Client: A tyrosine stands among arginines on one helix of my target, proteic killer suppression protein. I have a 75-residue minibinder designed for that surface.

The target sequence: MIISITHKGLRQFWENDDPSLLPTAYIEKIRRILYLLNHQSPLRELQLLRRYRLHRLTGNLEDYWSLHITPNYRIIFRIVDDDVHLVNFLDYHNKKSKL

The starting binder: QDDEEEVALEVAFLKFANENLTAEQKEAGMEVLKNPKLNTEKSLFKAYEEFAEKMGLDKEETIKKIKEFAKEFAQ

A model of the two together, with the target as the first chain:
């Protein structure tokens, strides 16, 4: 279940159905990811969806998981006992390195 | 390659399983999604029909519900 969201655009989308701070072309993808993150067994279900490329991060983002949306967009989060924390949306559109 | 339609159908199937299936049937459904050859709309719907038949479910009703769930994310 989603406990906290650190990204303002994701938070207003999740709480108020306001997608105005998110990329319009990917609202359906983001909604599906948020649905699965709020479910009973997020990691088990997300792992089945090979196109999201669920994996753990290292270094300063140790303890985070990453989901691939597009080459430029990621959703990352922490998870404890199926509770999802610190959900963030990363936009690498104008950056060289991606997670 | 944009896989959005296939992912939409996979998430819709998981939503269908969570809302309509027993825990045992859901586990069988999750095994269906492990097959990497299910990578088109046609192959996914064929697998969902075969799954519904195997579980004793109405195939047409199952496909209809999955399609309805796929549309819910488009809003």
């Amino acid at each position: 279940m989603i406990i906290s969201i650190t990204h303002k655009g994701l938070r207003q989308f999740w709480e108020n159905d306001d997608p105005s701070l998110l990329p319009t072309a990917y609202i359906e993808k983001i909604r599906r990811i948020l649905y699965l993150l709020n479910h009973q067994s997020p990691l088990r279900e997300l792992q089945l969806l090979r196109r999201y490329r669920l994996h753990r991060l290292t270094g300063n983002l140790e303890d985070y998981w990453s989901l691939h949306i597009t080459p430029n967009y990621r959703i990352i989060f922490r998870i404890v006992d199926d509770d999802v924390h610190l959900v963030n949306f990363l936009d690498y559109h104008n950056k060289k390195s991606k997670l | 390659q944009d896989d959005e339609e296939e992912v939409a159908l996979e998430v819709a199937f998981l939503k269908f399983a969570n809302e309509n299936l027993t825990a045992e049937q859901k586990e069988a459904g999750m095994e269906v999604l492990k097959n990497p050859k299910l990578n088109t709309e046609k192959s996914l719907f064929k697998a969902y029909e075969e799954f519904a038949e195997k579980m004793g479910l109405d195939k047409e009703e199952t496909i209809k519900k999955i399609k309805e769930f796929a549309k819910e994310f488009a809003q």

Consultant: The structures are computed, and every verdict on binding is a prediction with no measured affinity behind it. Each mutant is built on the reference, the leading design at that point, and compared with it. Residues belong to the binder unless I call them the target's.

Client: What does Leu33→Asn do in helix 2?

Consultant: It brings a large predicted loss. Leu33 rests against the target's Leu48, and with asparagine the binder cannot be placed reliably. A polar amide probably makes a poor partner for that leucine.

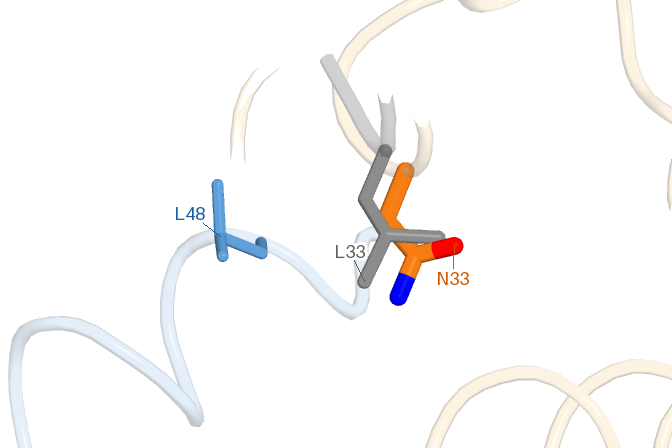
Leu33→Asn overlaid on the earlier design's pose near the target's Leu48, with the old side chain gray, the new one orange and target residues blue. Here and below, any dashes link polar atoms that lie close in one sampled model; only those that persist from model to model count as bonds in the text.

Client: And Val7→Arg, in helix 1?

Consultant: That mutant is predicted to bind worse. Valine lies against the target's Arg51 and Tyr52. Arginine loses the tyrosine and puts positive charge beside the target's Arg51, which likely repels it. Leu33 also leaves the target's Leu48.

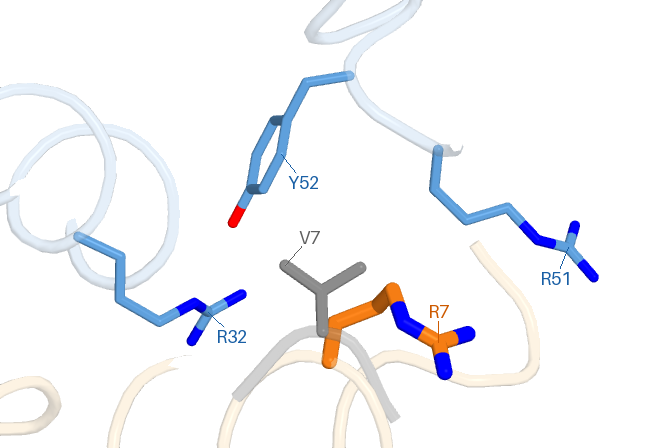
Val7→Arg with the target's Arg32, Arg51 and Tyr52.

Client: What about Glu4→Asp, in the same helix?

Consultant: It is predicted to bind much more tightly and becomes the reference. Glutamate forms salt bridges with the target's Lys29 and Arg32; aspartate keeps only the lysine in this model. Meanwhile Leu14 reaches the target's Leu49, and Asn18 gains a hydrogen bond to the target's Tyr35. The shorter acid may let the helix settle better.

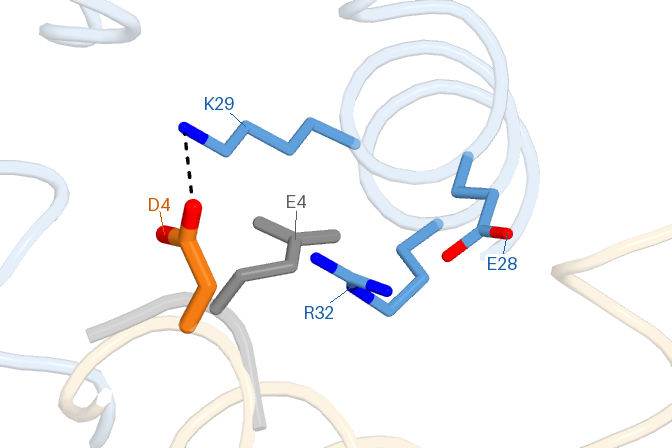
Glu4→Asp with the target's Glu28, Lys29 and Arg32.

Client: How does the loop substitution Asn35→Asp fare?

Consultant: It is far inferior by the score. Either residue only grazes the target's Arg50, so local contacts don't explain this. Further away, the new contacts of Leu14 and Asn18 disappear.

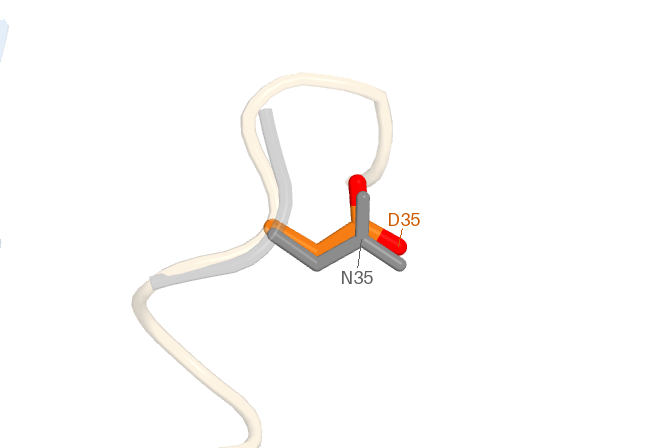
Asn35→Asp, with no target residue near enough to draw.

Client: Suppose I combine Glu10→Trp in helix 1 with Glu72→Ile and Phe73→Leu in helix 4.

Consultant: Together they are predicted to impair binding severely, leaving no trustworthy pose. In the reference, Glu10 touches the target's Leu49, Glu72 is peripheral, and Phe73 lies across the target's Arg31, Arg32 and Tyr35. Losing that ring could matter, but the three effects cannot be separated.

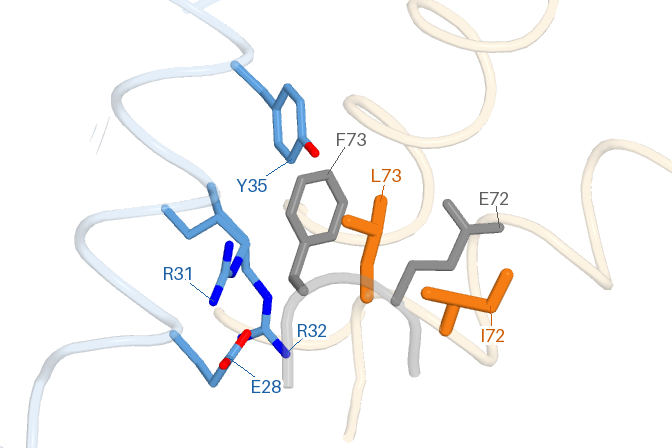
Phe73→Leu and Glu72→Ile with the target's Glu28, Arg31, Arg32 and Tyr35.

Client: What happens with Asn18→His, in helix 1?

Consultant: This is a predicted gain, and it is carried forward. Asparagine hydrogen-bonds to the target's Tyr35 and His39. Histidine keeps those bonds, adds one to the target's Glu45, and fits against all three side chains. Its ring seems to supply both polar atoms and a broader surface.

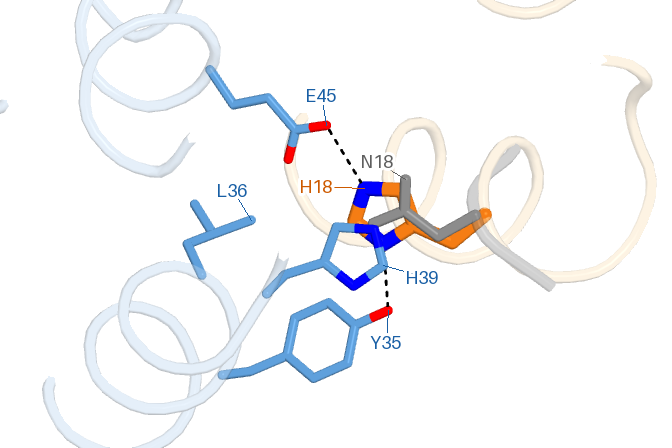
Asn18→His with the target's Tyr35, Leu36, His39 and Glu45.

Client: And Asp3→Gln and Leu14→Ala in helix 1, plus Glu27→Arg in helix 2?

Consultant: The mutant is predicted to bind far more weakly, and its placement is uncertain. It removes the acids that pair with the target's Arg51 and Arg44, and trims the leucine that meets the target's Glu45 and Leu49. Any of these could contribute.

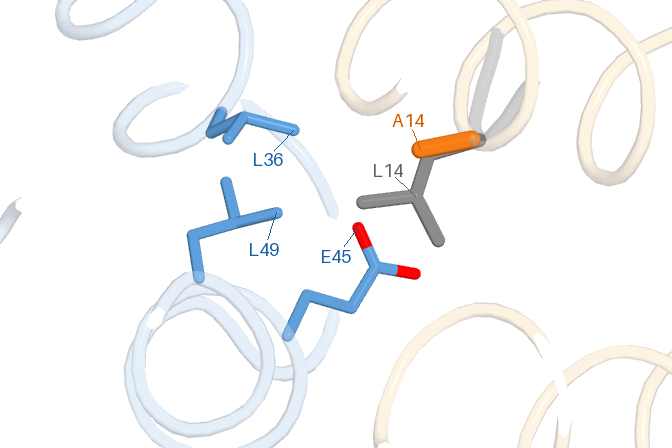
Leu14→Ala overlaid on the earlier design's pose, with the target's Leu36, Glu45 and Leu49.

Client: What does Val7→Asp give?

Consultant: A predicted loss. Aspartate gains a salt bridge to the target's Arg32 and a hydrogen bond to the target's Tyr52, but gives up valine's contact with the target's Arg51. Since both charges fare worse here, the position probably suits a compact nonpolar group, which is cheaper to remove from water.

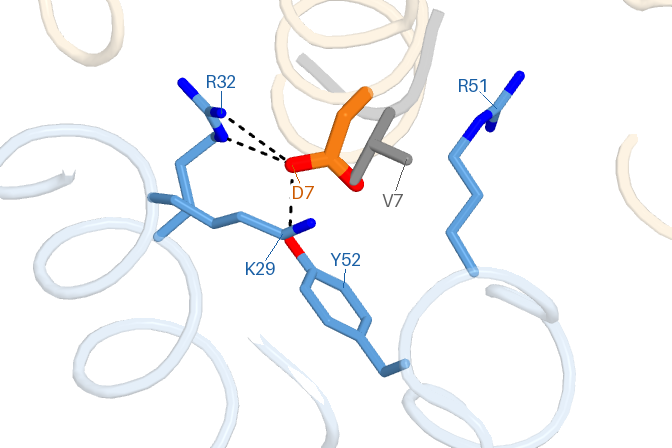
Val7→Asp with the target's Lys29, Arg32, Arg51 and Tyr52.

Client: How about Phe73→Val?

Consultant: Predicted binding is much worse. Phenylalanine spans the target's Arg31, Arg32 and Tyr35, and its backbone hydrogen-bonds to the first of these. Valine retains only the target's Arg32, apparently being too small to cover the patch.

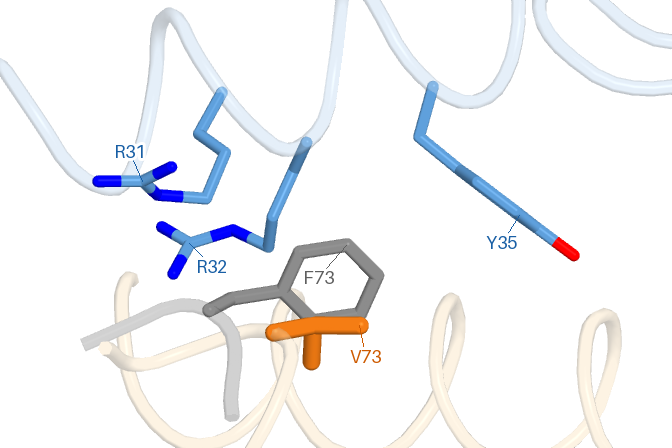
Phe73→Val with the target's Arg31, Arg32 and Tyr35.

Client: And next door, Ala74→Gly?

Consultant: It is inferior by the score. Alanine's methyl group sits against the target's Glu28, which glycine hardly reaches. Glycine may also loosen the end of helix 4.

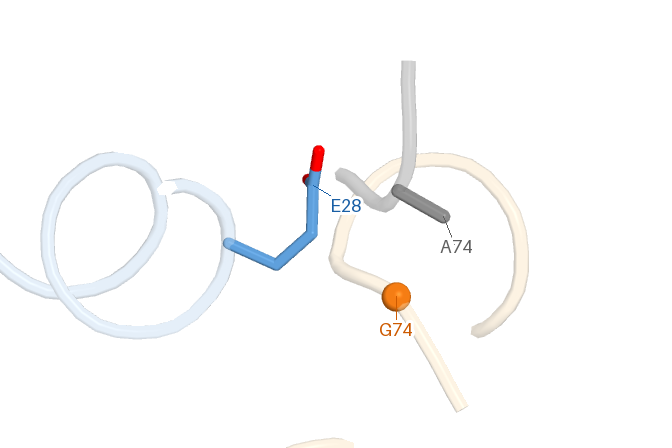
Ala74→Gly with the target's Glu28.

Client: What about Ala74→Leu?

Consultant: The predicted loss is large. Despite its size, leucine only brushes the target's Glu28 and Arg32, and the distant His18 parts from the target's Tyr35. With glycine also worse, alanine seems the appropriate size.

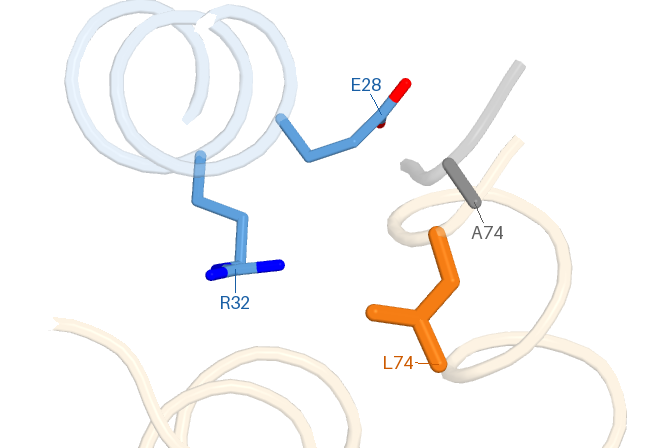
Ala74→Leu with the target's Glu28 and Arg32.

Client: Back in helix 1, what does Ala8→Gln do?

Consultant: It is predicted to impair binding greatly. Alanine nestles against the target's Arg32, whereas glutamine makes only glancing contact. His18 loses its hydrogen bonds to the target's Tyr35 and His39, suggesting that the longer side chain displaces the helix.

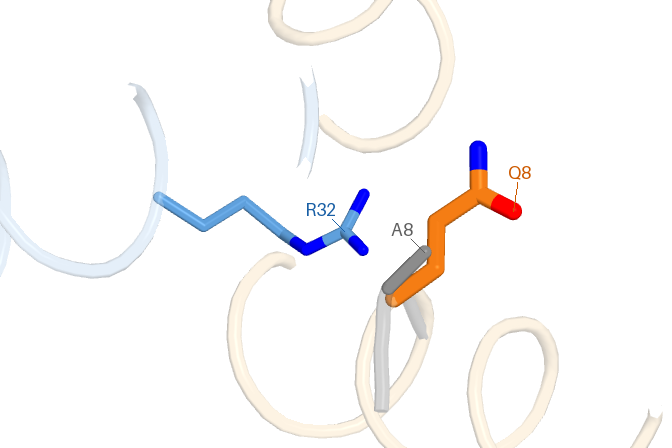
Ala8→Gln with the target's Arg32.

Client: Take Glu6→Val, Met30→Leu and Met55→Gln together, in helices 1, 2 and 3.

Consultant: That mutant is predicted to bind better and takes over as the reference. Met30 touches the target's Arg44, Glu45 and Leu48, while leucine keeps only the last. Val6 skims the target's Arg51, where glutamate has no lasting contact, and position 55 stays out of the interface. The contacts don't explain the gain, and no single substitution can take the credit.

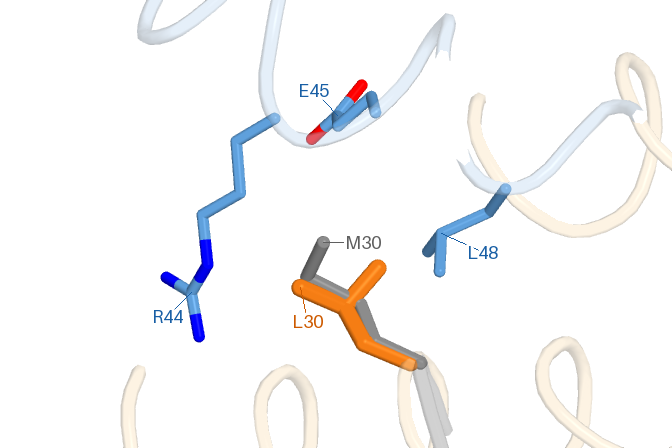
Met30→Leu with the target's Arg44, Glu45 and Leu48.

Client: How does Ala8→Val compare?

Consultant: It is predicted to bind much more weakly. Valine still meets the target's Arg32, but Asp4 loses its salt bridge to that arginine, which the current reference has, and its close fit against the target's Lys29. Taken with glutamine, this suggests little room beyond a methyl group.

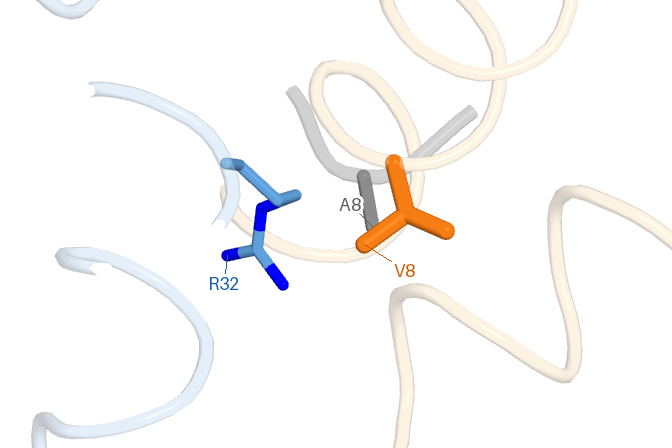
Ala8→Val with the target's Arg32.

Client: And Lys15→Met, further along that helix?

Consultant: By the score it is far inferior. Both side chains lie against the target's Tyr35, yet Asp4 and Ala8 lose contacts with the target's Arg32, and Val11 with the target's Leu36. Lysine's charge may help position the helix, though its own contact doesn't show how.

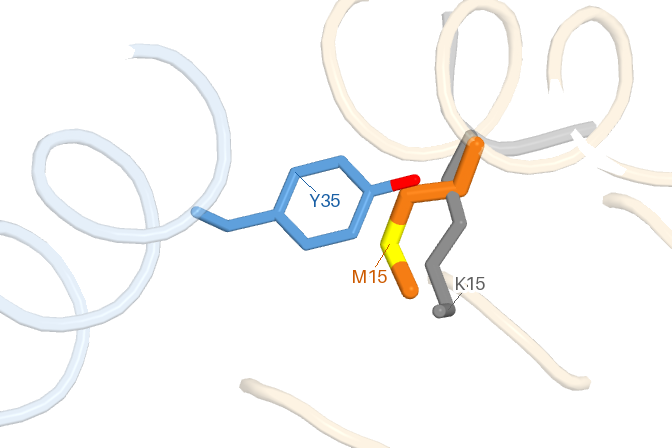
Lys15→Met with the target's Tyr35.

Client: What comes of Val6→Ala?

Consultant: Predicted binding is essentially unchanged, and the reference keeps valine. Alanine drops the faint contact with the target's Arg51, so that contact probably contributes little.

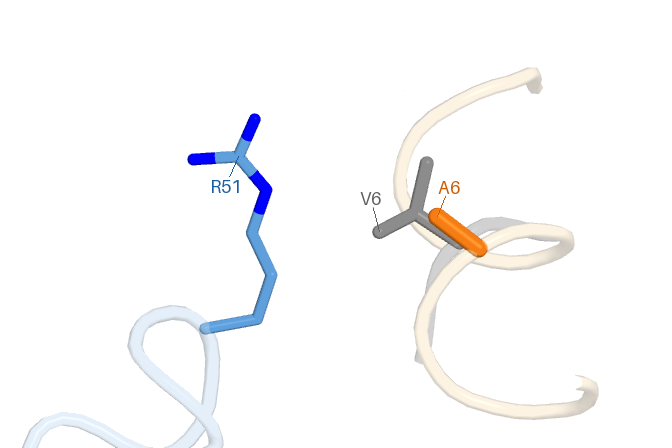
Val6→Ala with the target's Arg51.

Client: What about Phe73→Tyr?

Consultant: It is predicted to bind worse. Tyrosine stays against the target's Arg31 but loses the backbone hydrogen bond, along with contact to the target's Arg32 and Tyr35. The hydroxyl may force the ring to sit differently, so being aromatic appears insufficient.

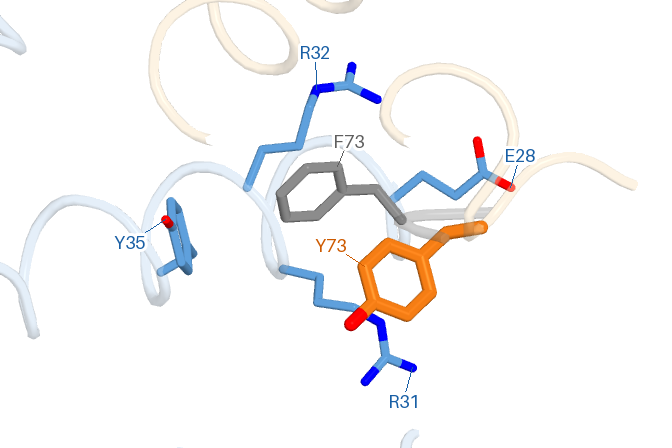
Phe73→Tyr with the target's Glu28, Arg31, Arg32 and Tyr35.

Client: And Val6→Glu with Asn35→Lys and Phe73→Gln?

Consultant: The combination gives a large predicted loss, with no dependable arrangement of the complex. Val6 and Asn35 only skirt the target's Arg51 and Arg50, respectively, so losing the well-seated Phe73 is a natural suspect. However, position 35 is also sensitive when changed alone, and the blame remains unassigned.

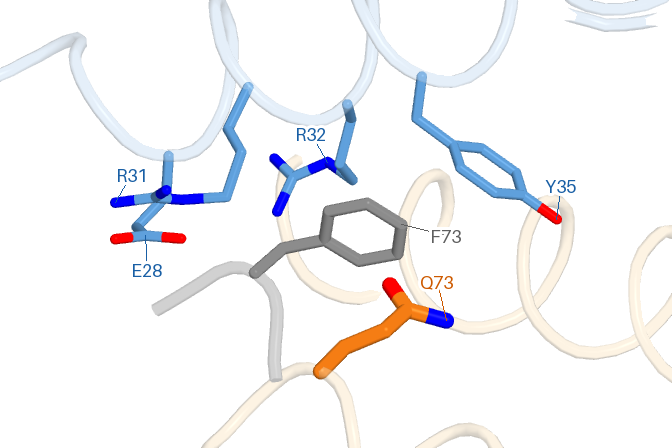
Phe73→Gln with the target's Glu28, Arg31, Arg32 and Tyr35.

Client: Which design comes out on top?

Consultant: The one carrying Glu4→Asp, Glu6→Val, Asn18→His, Met30→Leu and Met55→Gln. It is predicted to bind far better than the start, with a confidently modelled interface.

Its sequence: QDDDEVVALEVAFLKFAHENLTAEQKEAGLEVLKNPKLNTEKSLFKAYEEFAEKQGLDKEETIKKIKEFAKEFAQ

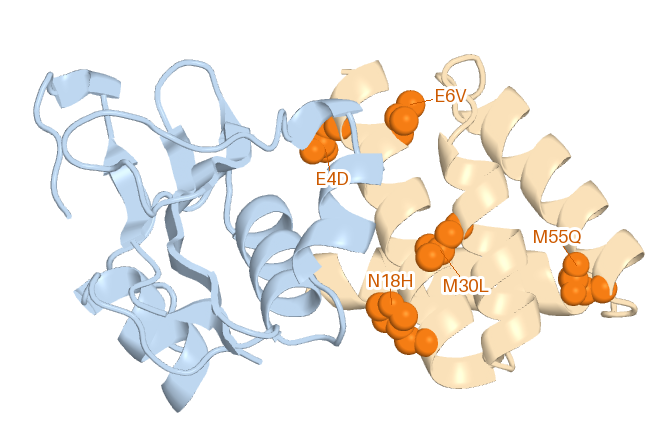
The whole final complex, with the target pale blue, the binder pale orange and side chains that differ from the start as orange spheres.

Client: So what does this target want from a binder?

Consultant: The predictions favor a short acid at position 4 for the target's Lys29 and Arg32, histidine at 18 among the target's Tyr35, His39 and Glu45, and phenylalanine at 73 across the target's Arg31, Arg32 and Tyr35. They also favor valine at 7, alanine at 8 and 74, lysine at 15, and leucine at 33 against the target's Leu48.

Val11 and Leu14 add nonpolar contact in the models, while Asp3, Lys26 and Glu27 pair with the target's Arg51, Glu45 and Arg44, though none of these is changed alone. Position 6 takes valine or alanine about equally well. The predictions argue against either charge at 7, extra bulk at 8 or 74, glycine at 74, a polar amide at 33, aspartate at 35, and replacing Lys15 or Phe73, even with a similarly shaped side chain.